# Mutating a minibinder against a putative pterin-4-alpha-carbinolamine dehydratase

The binder covered a largely hydrophobic helical face of its target, a putative bacterial pterin-4-alpha-carbinolamine dehydratase, along with parts of a neighbouring loop, a strand and a second helix. All structures and outcomes described here were computed, and none was measured in an experiment.

Target sequence: MKPTKLNLQEIDLRMLELNTATDQSWQLQGDKLTATYKFSDFPQAFAFMTAVAIHAEKINHHPDWSNAYNKVSFSLSTHEIGGISNLDFVLAEEIRKLAEVFSCN

Starting minibinder, 75 residues: SRRYAWKLRIELRDDGIATVELLRRDADDPDAEFEPLPGQETLESSAEEAREIQEAFDRNGGDPDEAAIDLARRR

The predicted pose of the binder on its target:
């Protein structure tokens, strides 16, 4: 799937869908989607990151991310289009779903 | 999409910290080196936590999907 650059109205709509009643982690900061997830310990954070990494390989779209102990932080954008694309939201939506699976705290 | 062979790399330091990395290579190219995923940082954990991760991988034949599920179920 090729990335399609989104305009602000499209981003606002997708942000409303991305952030749910129980998970409001995602923010728009500049041209990036950002979020931080917290897990019970490092093995849980690593399990989550592993699942995200495998999915990122399947769609050939990888996050900029970091980890500090039990925290995982994301900064998503699509460099080749100079902004946020549909693929950034596809990845963010999967990250949210995986966080629910791996952060049962 | 390409099939990948996966490898867990854990290195223990003298100060009790472990570094943890998930590596992959093209499963159809056995001469390729295992490399970290694009954008993956080297992660740090305690030795005890790294051992827990290694054991989950060992129980699951090195399969990262199954190891991740295993780790999640143990918490």
């Amino acid at each position: 799937m090729k990335p399609t650059k989104l305009n602000l109205q499209e981003i606002d709509l997708r942000m409303l869908e991305l952030n749910t009643a129980t998970d409001q982690s995602w923010q728009l900061q500049g041209d990036k989607l950002t979020a931080t997830y917290k897990f019970s310990d490092f093995p849980q954070a690593f399990a989550f990151m592993t699942a995200v990494a495998i999915h990122a390989e399947k769609i050939n779209h990888h996050p900029d991310w970091s980890n500090a102990y039990n925290k995982v932080s994301f900064s998503l954008s699509t460099h080749e289009i100079g902004g946020i694309s549909n693929l950034d939201f596809v990845l963010a939506e999967e990250i949210r779903k995986l966080a629910e699976v791996f952060s049962c705290n | 999409s390409r099939r990948y062979a996966w490898k867990l790399r854990i290195e223990l330091r003298d100060d009790g910290i472990a570094t943890v990395e998930l590596l992959r290579r093209d499963a159809d190219d056995p001469d390729a080196e295992f490399e970290p995923l694009p954008g993956q940082e080297t992660l740090e954990s305690s030795a005890e936590e790294a051992r827990e991760i290694q054991e989950a991988f060992d129980r699951n034949g090195g399969d990262p999907d199954e190891a991740a599920i295993d780790l999640a179920r143990r918490r």

At one end of the target helix, Phe42, Pro43 and Phe46 met a cluster of binder side chains that included Leu8, Val20, Leu43, Ile53 and Phe57. Farther along, target Ala47, Thr50 and Ile54 lay against the binder's second helix. At the far end, target Glu57 formed a hydrogen bond with binder Tyr4 and a salt bridge with binder Arg24. Each variant was made from the best design so far, called the incumbent, and compared with it. All mutations were in the binder.

Variant 1. The p.Ala68Phe mutant looked like a large step backward in the prediction. Ala68, on the binder's second helix, had rested against target Ala47, Thr50 and Phe102. With phenylalanine there, no reliable binding arrangement emerged, suggesting that a space suited to a methyl group could not take an aromatic ring. The starting design remained the incumbent.

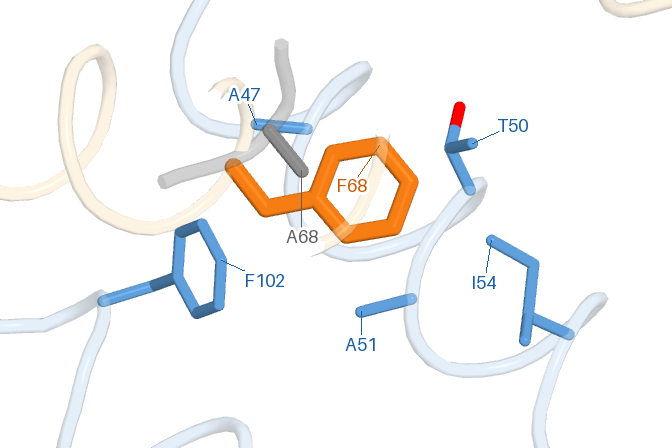
The p.Ala68Phe site, with the old side chain in gray, the new one in orange, and target Ala47, Thr50, Ala51, Ile54 and Phe102 in blue. Throughout, dashed lines are the polar contacts of just the one model drawn; the description keeps to bonds found in a majority of the models.

Variant 2. Under p.Leu8Phe + p.Glu44Asp, predicted binding was far worse. Leu8, on the binder's first strand, had contacted target Phe46, while Glu44, on its third, had only grazed target Phe42. The variant could not be placed with confidence. Crowding near Phe46 was plausible, but the effects of the two mutations could not be separated.

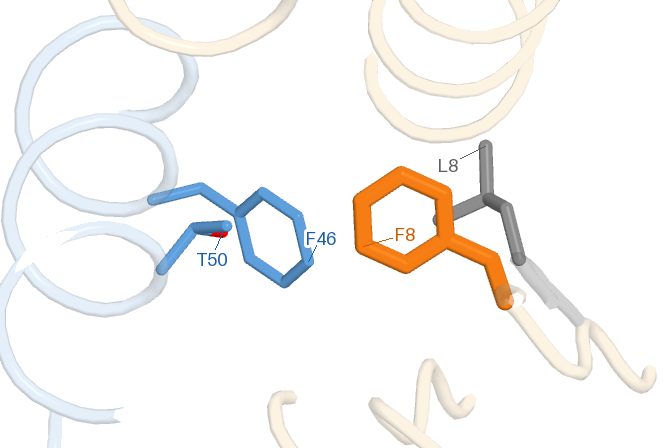
The p.Leu8Phe site beside target Phe46 and Thr50.

Variant 3. With the incumbent as the baseline, p.Pro64Asp sharply lowered predicted affinity. Pro64, in the binder's second helix, had lain against target Ile54, and the mutant complex was too uncertain to read. A carboxylate is costly to bury beside a hydrophobic side chain, and the loss of proline's rigidity may also have mattered.

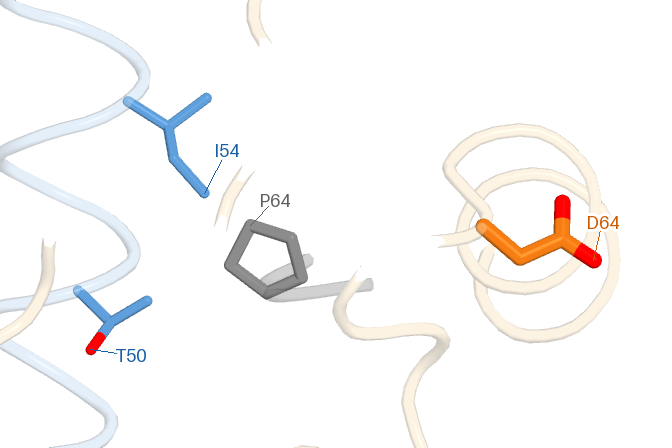
The p.Pro64Asp variant laid onto the earlier design's pose, with target Thr50 and Ile54.

Variant 4. The p.Arg24Met + p.Glu52Asn mutant was predicted to be a major setback. Arg24, on the binder's second strand, had paired with target Glu57, and Glu52, on its first helix, had touched target Pro43. No dependable complex was obtained. Methionine cannot form a salt bridge, which offered a likely explanation, although the asparagine may have contributed.

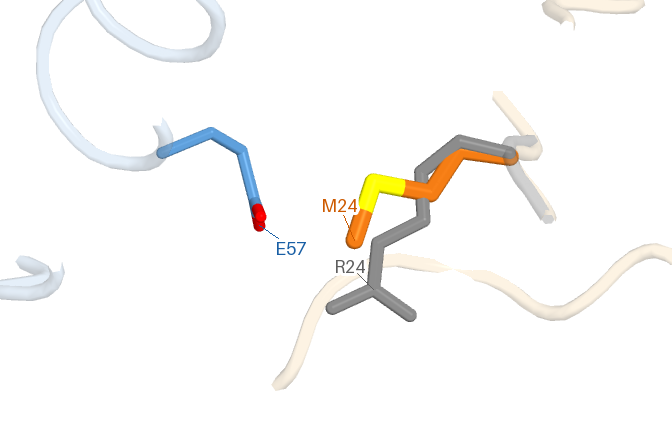
The p.Arg24Met site superimposed on the earlier design's pose, with target Glu57.

Variant 5. Under p.Gly39Phe, modelled binding was better. Gly39, in a binder loop, had scarcely reached target Trp65. Phenylalanine settled against target Ala53, His62, Pro63 and Trp65, and a backbone hydrogen bond to Trp65 appeared, while binder Leu37 lost its contact with Ala53. The ring apparently filled space that glycine, having no side chain, had left open. This variant became the incumbent.

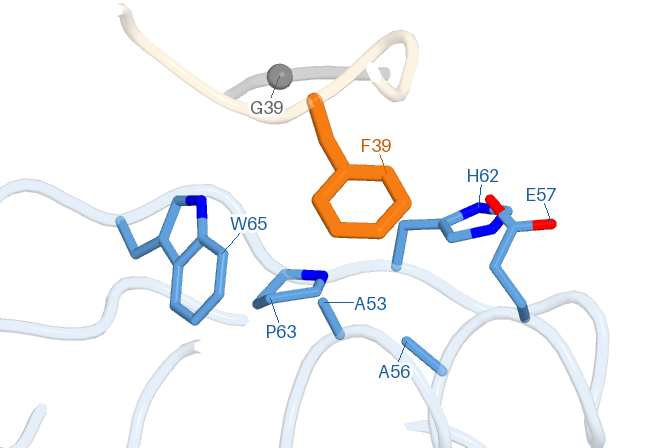
The p.Gly39Phe site among target Ala53, Ala56, Glu57, His62, Pro63 and Trp65.

Variant 6. Relative to the new incumbent, p.Ala68Leu lowered computed affinity. Leucine kept alanine's contacts with target Ala47 and Phe102 and added Thr50 and Ala51. Contacts shifted around binder Leu37 and Phe39, but binder Tyr4 lost its hydrogen bond to target Glu57, and binder Leu8 parted from target Phe46. As with phenylalanine here, the side chain seemed too large, gaining local contact at the expense of the wider fit. Alanine stayed.

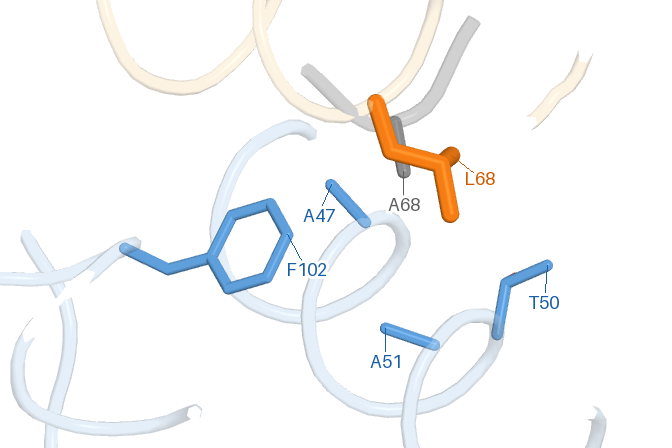
The p.Ala68Leu site with target Ala47, Thr50, Ala51 and Phe102.

Variant 7. The p.Glu49Phe mutant looked far poorer in the model. Glu49, on the binder's first helix, had leaned on target Phe42 and Pro43. Although those nonpolar neighbours might have suited a ring, no convincing complex was found. Either the added bulk or the lost charge could have been responsible.

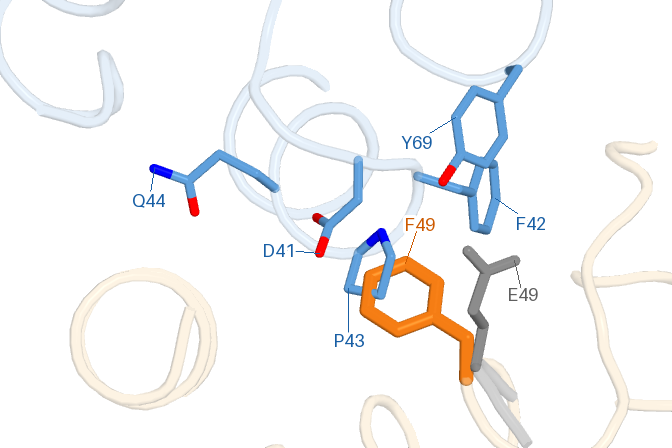
The p.Glu49Phe variant laid onto the earlier design's pose, near target Asp41, Phe42, Pro43, Gln44 and Tyr69.

Variant 8. Under p.Leu43Met, binding was predicted to be worse. From the binder's third strand, both side chains reached target Phe42, Phe46, Met49 and Asn67. Binder Trp6 and Val20 even gained contact with target Glu57 and Phe42, respectively, so the contacts did not explain the decline. Flexible methionine may have been costlier to hold in place than branched leucine.

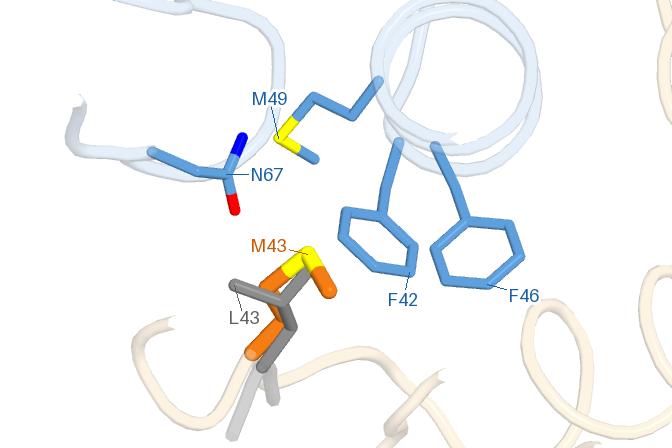
The p.Leu43Met site with target Phe42, Phe46, Met49 and Asn67.

Variant 9. Against the incumbent, p.Ile53Phe greatly reduced expected affinity. Ile53, on the binder's first helix, had nestled among target Phe42, Pro43 and Phe46. The variant had no trustworthy placement, probably because this snug site could not accommodate a larger, rigid side chain, however hydrophobic.

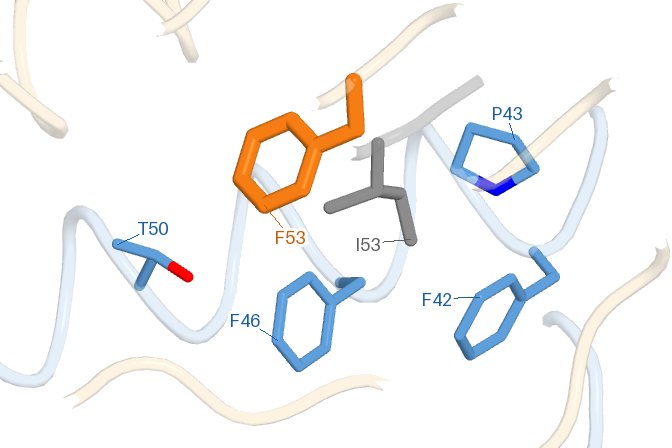
The p.Ile53Phe site with target Phe42, Pro43, Phe46 and Thr50.

Variant 10. The p.Leu71Ile mutant looked like neither a gain nor a loss in the prediction. In the incumbent, Leu71 of the second helix had contacted target Ala47. Isoleucine also touched target Pro43 and Gln44 and showed a backbone hydrogen bond to Gln44, as leucine had in the starting design. Binder Arg75 lost contact with target Asp41. The position seemed to tolerate either isomer, and leucine was retained.

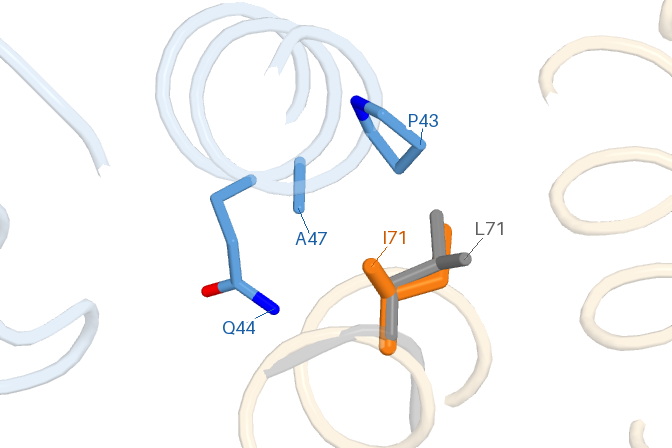
The p.Leu71Ile site beside target Pro43, Gln44 and Ala47.

Variant 11. Under p.Glu49Asp, computed binding was better. Aspartate met target Phe42 and Pro43 just as glutamate had, so no new contact accounted for the gain. Together with the phenylalanine result, this suggested that a short acidic side chain fitted the position more comfortably. The variant became the incumbent, now carrying Phe39 and Asp49.

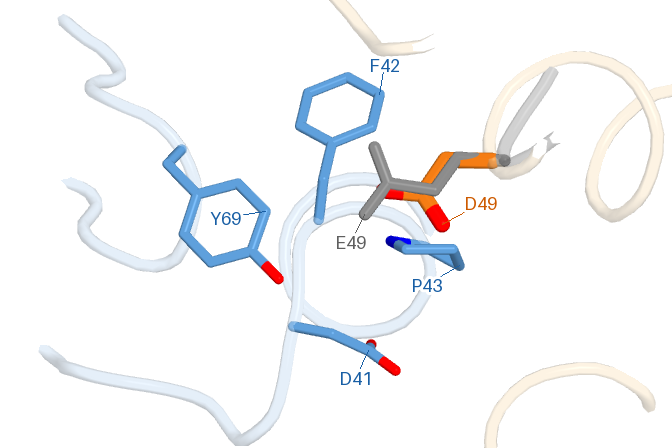
The p.Glu49Asp site with target Asp41, Phe42, Pro43 and Tyr69.

Variant 12. With that incumbent as the baseline, p.Phe57Tyr lowered predicted affinity. Phe57, on the binder's first helix, had pressed against target Phe46, whereas tyrosine only brushed Phe46 and Thr50. The added hydroxyl probably sat poorly in these nonpolar surroundings and displaced the ring.

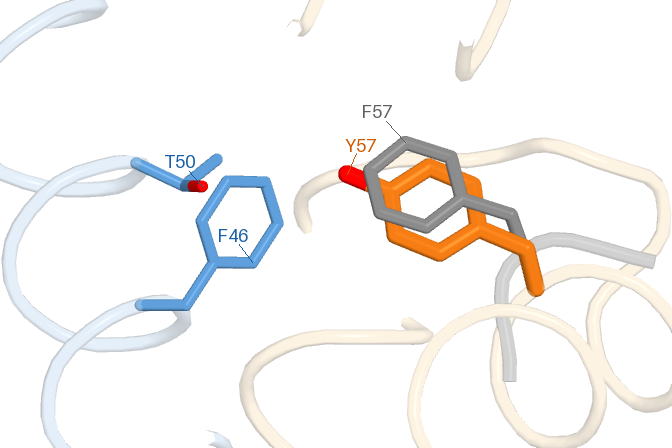
The p.Phe57Tyr site beside target Phe46 and Thr50.

Variant 13. The p.Val20Phe + p.Gln40Met mutant looked like an improvement in the model. On the binder's second strand, Phe20 kept valine's contact with target Phe46 and extended to Phe42. In the binder loop, Gln40 had only skimmed target Trp65, but methionine lay against both Trp65 and target Met49. Binder Leu37 and Arg75 lost contact with target Glu57 and Asp41, respectively. Greater hydrophobic burial probably outweighed those losses, though neither mutation could be credited alone. Both passed into the new incumbent.

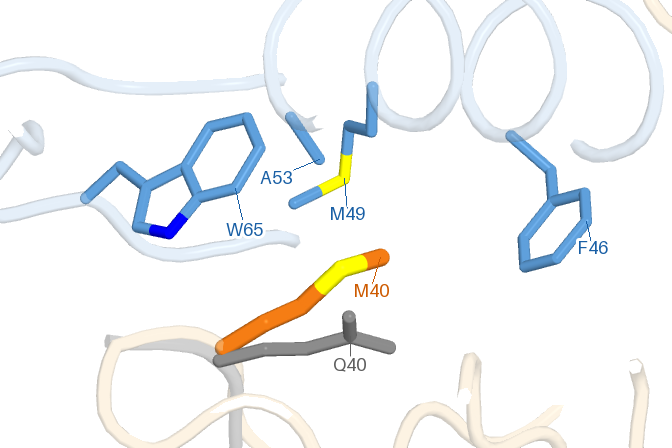
The p.Gln40Met site with target Phe46, Met49, Ala53 and Trp65.

Variant 14. Under p.Met40His + p.Arg75Met, predicted binding was much worse. Histidine lost methionine's contact with target Met49 and hardly reached Trp65, while the binder's terminal residue, position 75, still touched target Gln44. Binder Leu22 also parted from target Thr50, and binder Phe39 from target Glu57. The contacts pointed to poorer packing by the more polar histidine, but removing the arginine's charge could also have mattered.

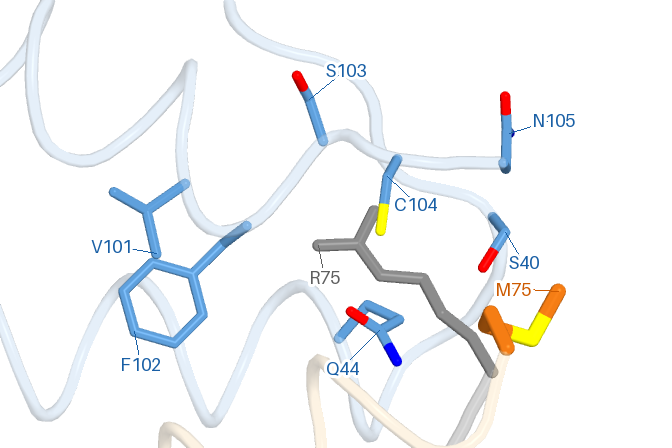
The p.Arg75Met site with target residues including Ser40, Gln44, Val101 and Phe102.

Variant 15. Compared with the incumbent, p.Asp49Arg steeply lowered modelled affinity. Aspartate had sat against target Phe42 and Pro43, and the arginine variant could not be positioned reliably. Target Asp41 was nearby, yet a positive charge brought no apparent benefit. Like the earlier mutations here, this one fitted a preference for small size, negative charge or both.

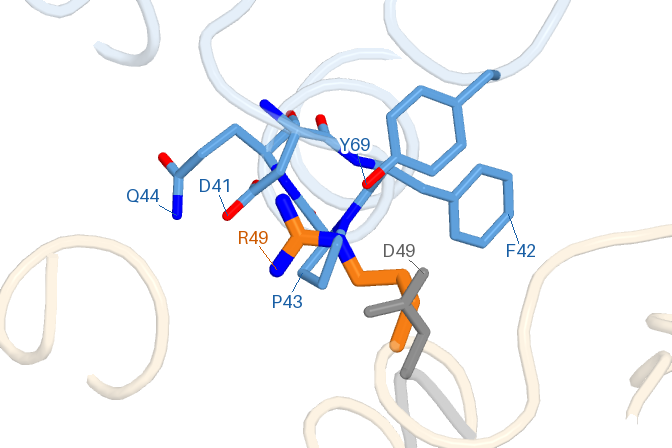
The p.Asp49Arg variant superimposed on the earlier design's pose, near target Asp41, Phe42, Pro43, Gln44 and Tyr69.

Variant 16. The p.Glu52Arg + p.Asp65Glu mutant was predicted to be about level with the incumbent. Binder Arg52 preserved the contact with target Pro43 and added a salt bridge to target Asp41. On the binder's second helix, Glu65 touched target Ile54 as aspartate had. Salt bridges near solvent often add little because water competes for both charges, although the two mutations might also have offset each other. Neither was kept.

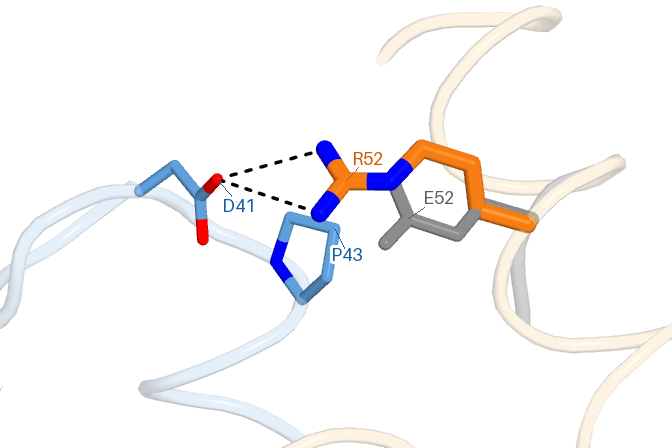
The p.Glu52Arg site beside target Asp41 and Pro43.

Variant 17. Under p.Leu22Phe + p.Glu44Asp, expected binding was far worse. On the binder's second strand, Phe22 retained leucine's contact with target Thr50 and added Ile54, while binder residue 44 remained only marginally in touch with target Phe42. These contacts did not explain the loss. The ring may have crowded the interface, but p.Glu44Asp had also been present in variant 2 and could not be assumed harmless.

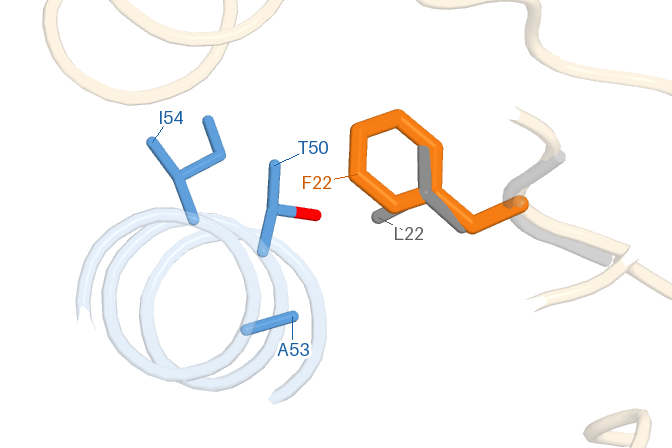
The p.Leu22Phe site with target Thr50, Ala53 and Ile54.

The best design overall was variant 13, which carried p.Val20Phe + p.Gly39Phe + p.Gln40Met + p.Glu49Asp. It was predicted to bind far better than the starting design, and its interface was modelled with confidence.

Final sequence: SRRYAWKLRIELRDDGIATFELLRRDADDPDAEFEPLPFMETLESSAEDAREIQEAFDRNGGDPDEAAIDLARRR

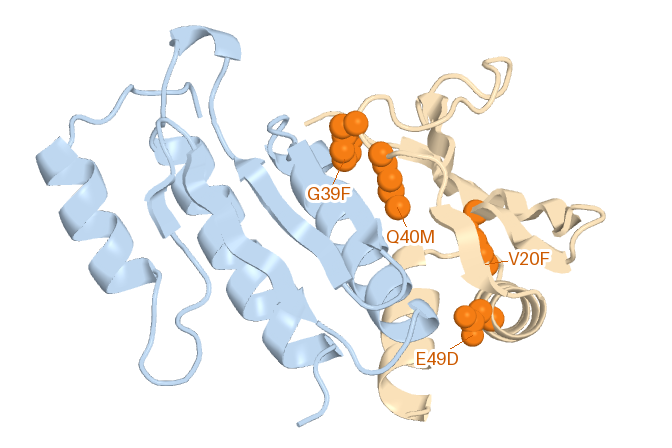
The whole final complex, with the target in pale blue, the binder in pale orange and the side chains that differ from the start as orange spheres.

The predictions favored a binder that covered two hydrophobic patches on this target. Around target Trp65, they favored an aromatic ring at binder position 39. Methionine at 40 extended that coverage toward target Met49, although its benefit was seen only together with phenylalanine at 20. Around target Phe42, Pro43 and Phe46, the preferred binder had branched aliphatic residues at 8, 43 and 53, phenylalanines at 20 and 57, and a short aspartate at 49. It also kept the compact Pro64 and Ala68 against the target helix, and Tyr4 and Arg24 as polar partners for target Glu57.

The predictions disfavored extra bulk at binder positions 49, 53 and 68, methionine at 43, a hydroxyl on the ring at 57 and aspartate at 64. Phenylalanine at 8 or 22, histidine at 40, aspartate at 44 and the loss of Arg24 were also suspect, though each was tried only in a pair. In general, larger hydrophobic side chains were favored where they seemed to reach uncovered target surface, and were best avoided where the fit was already close.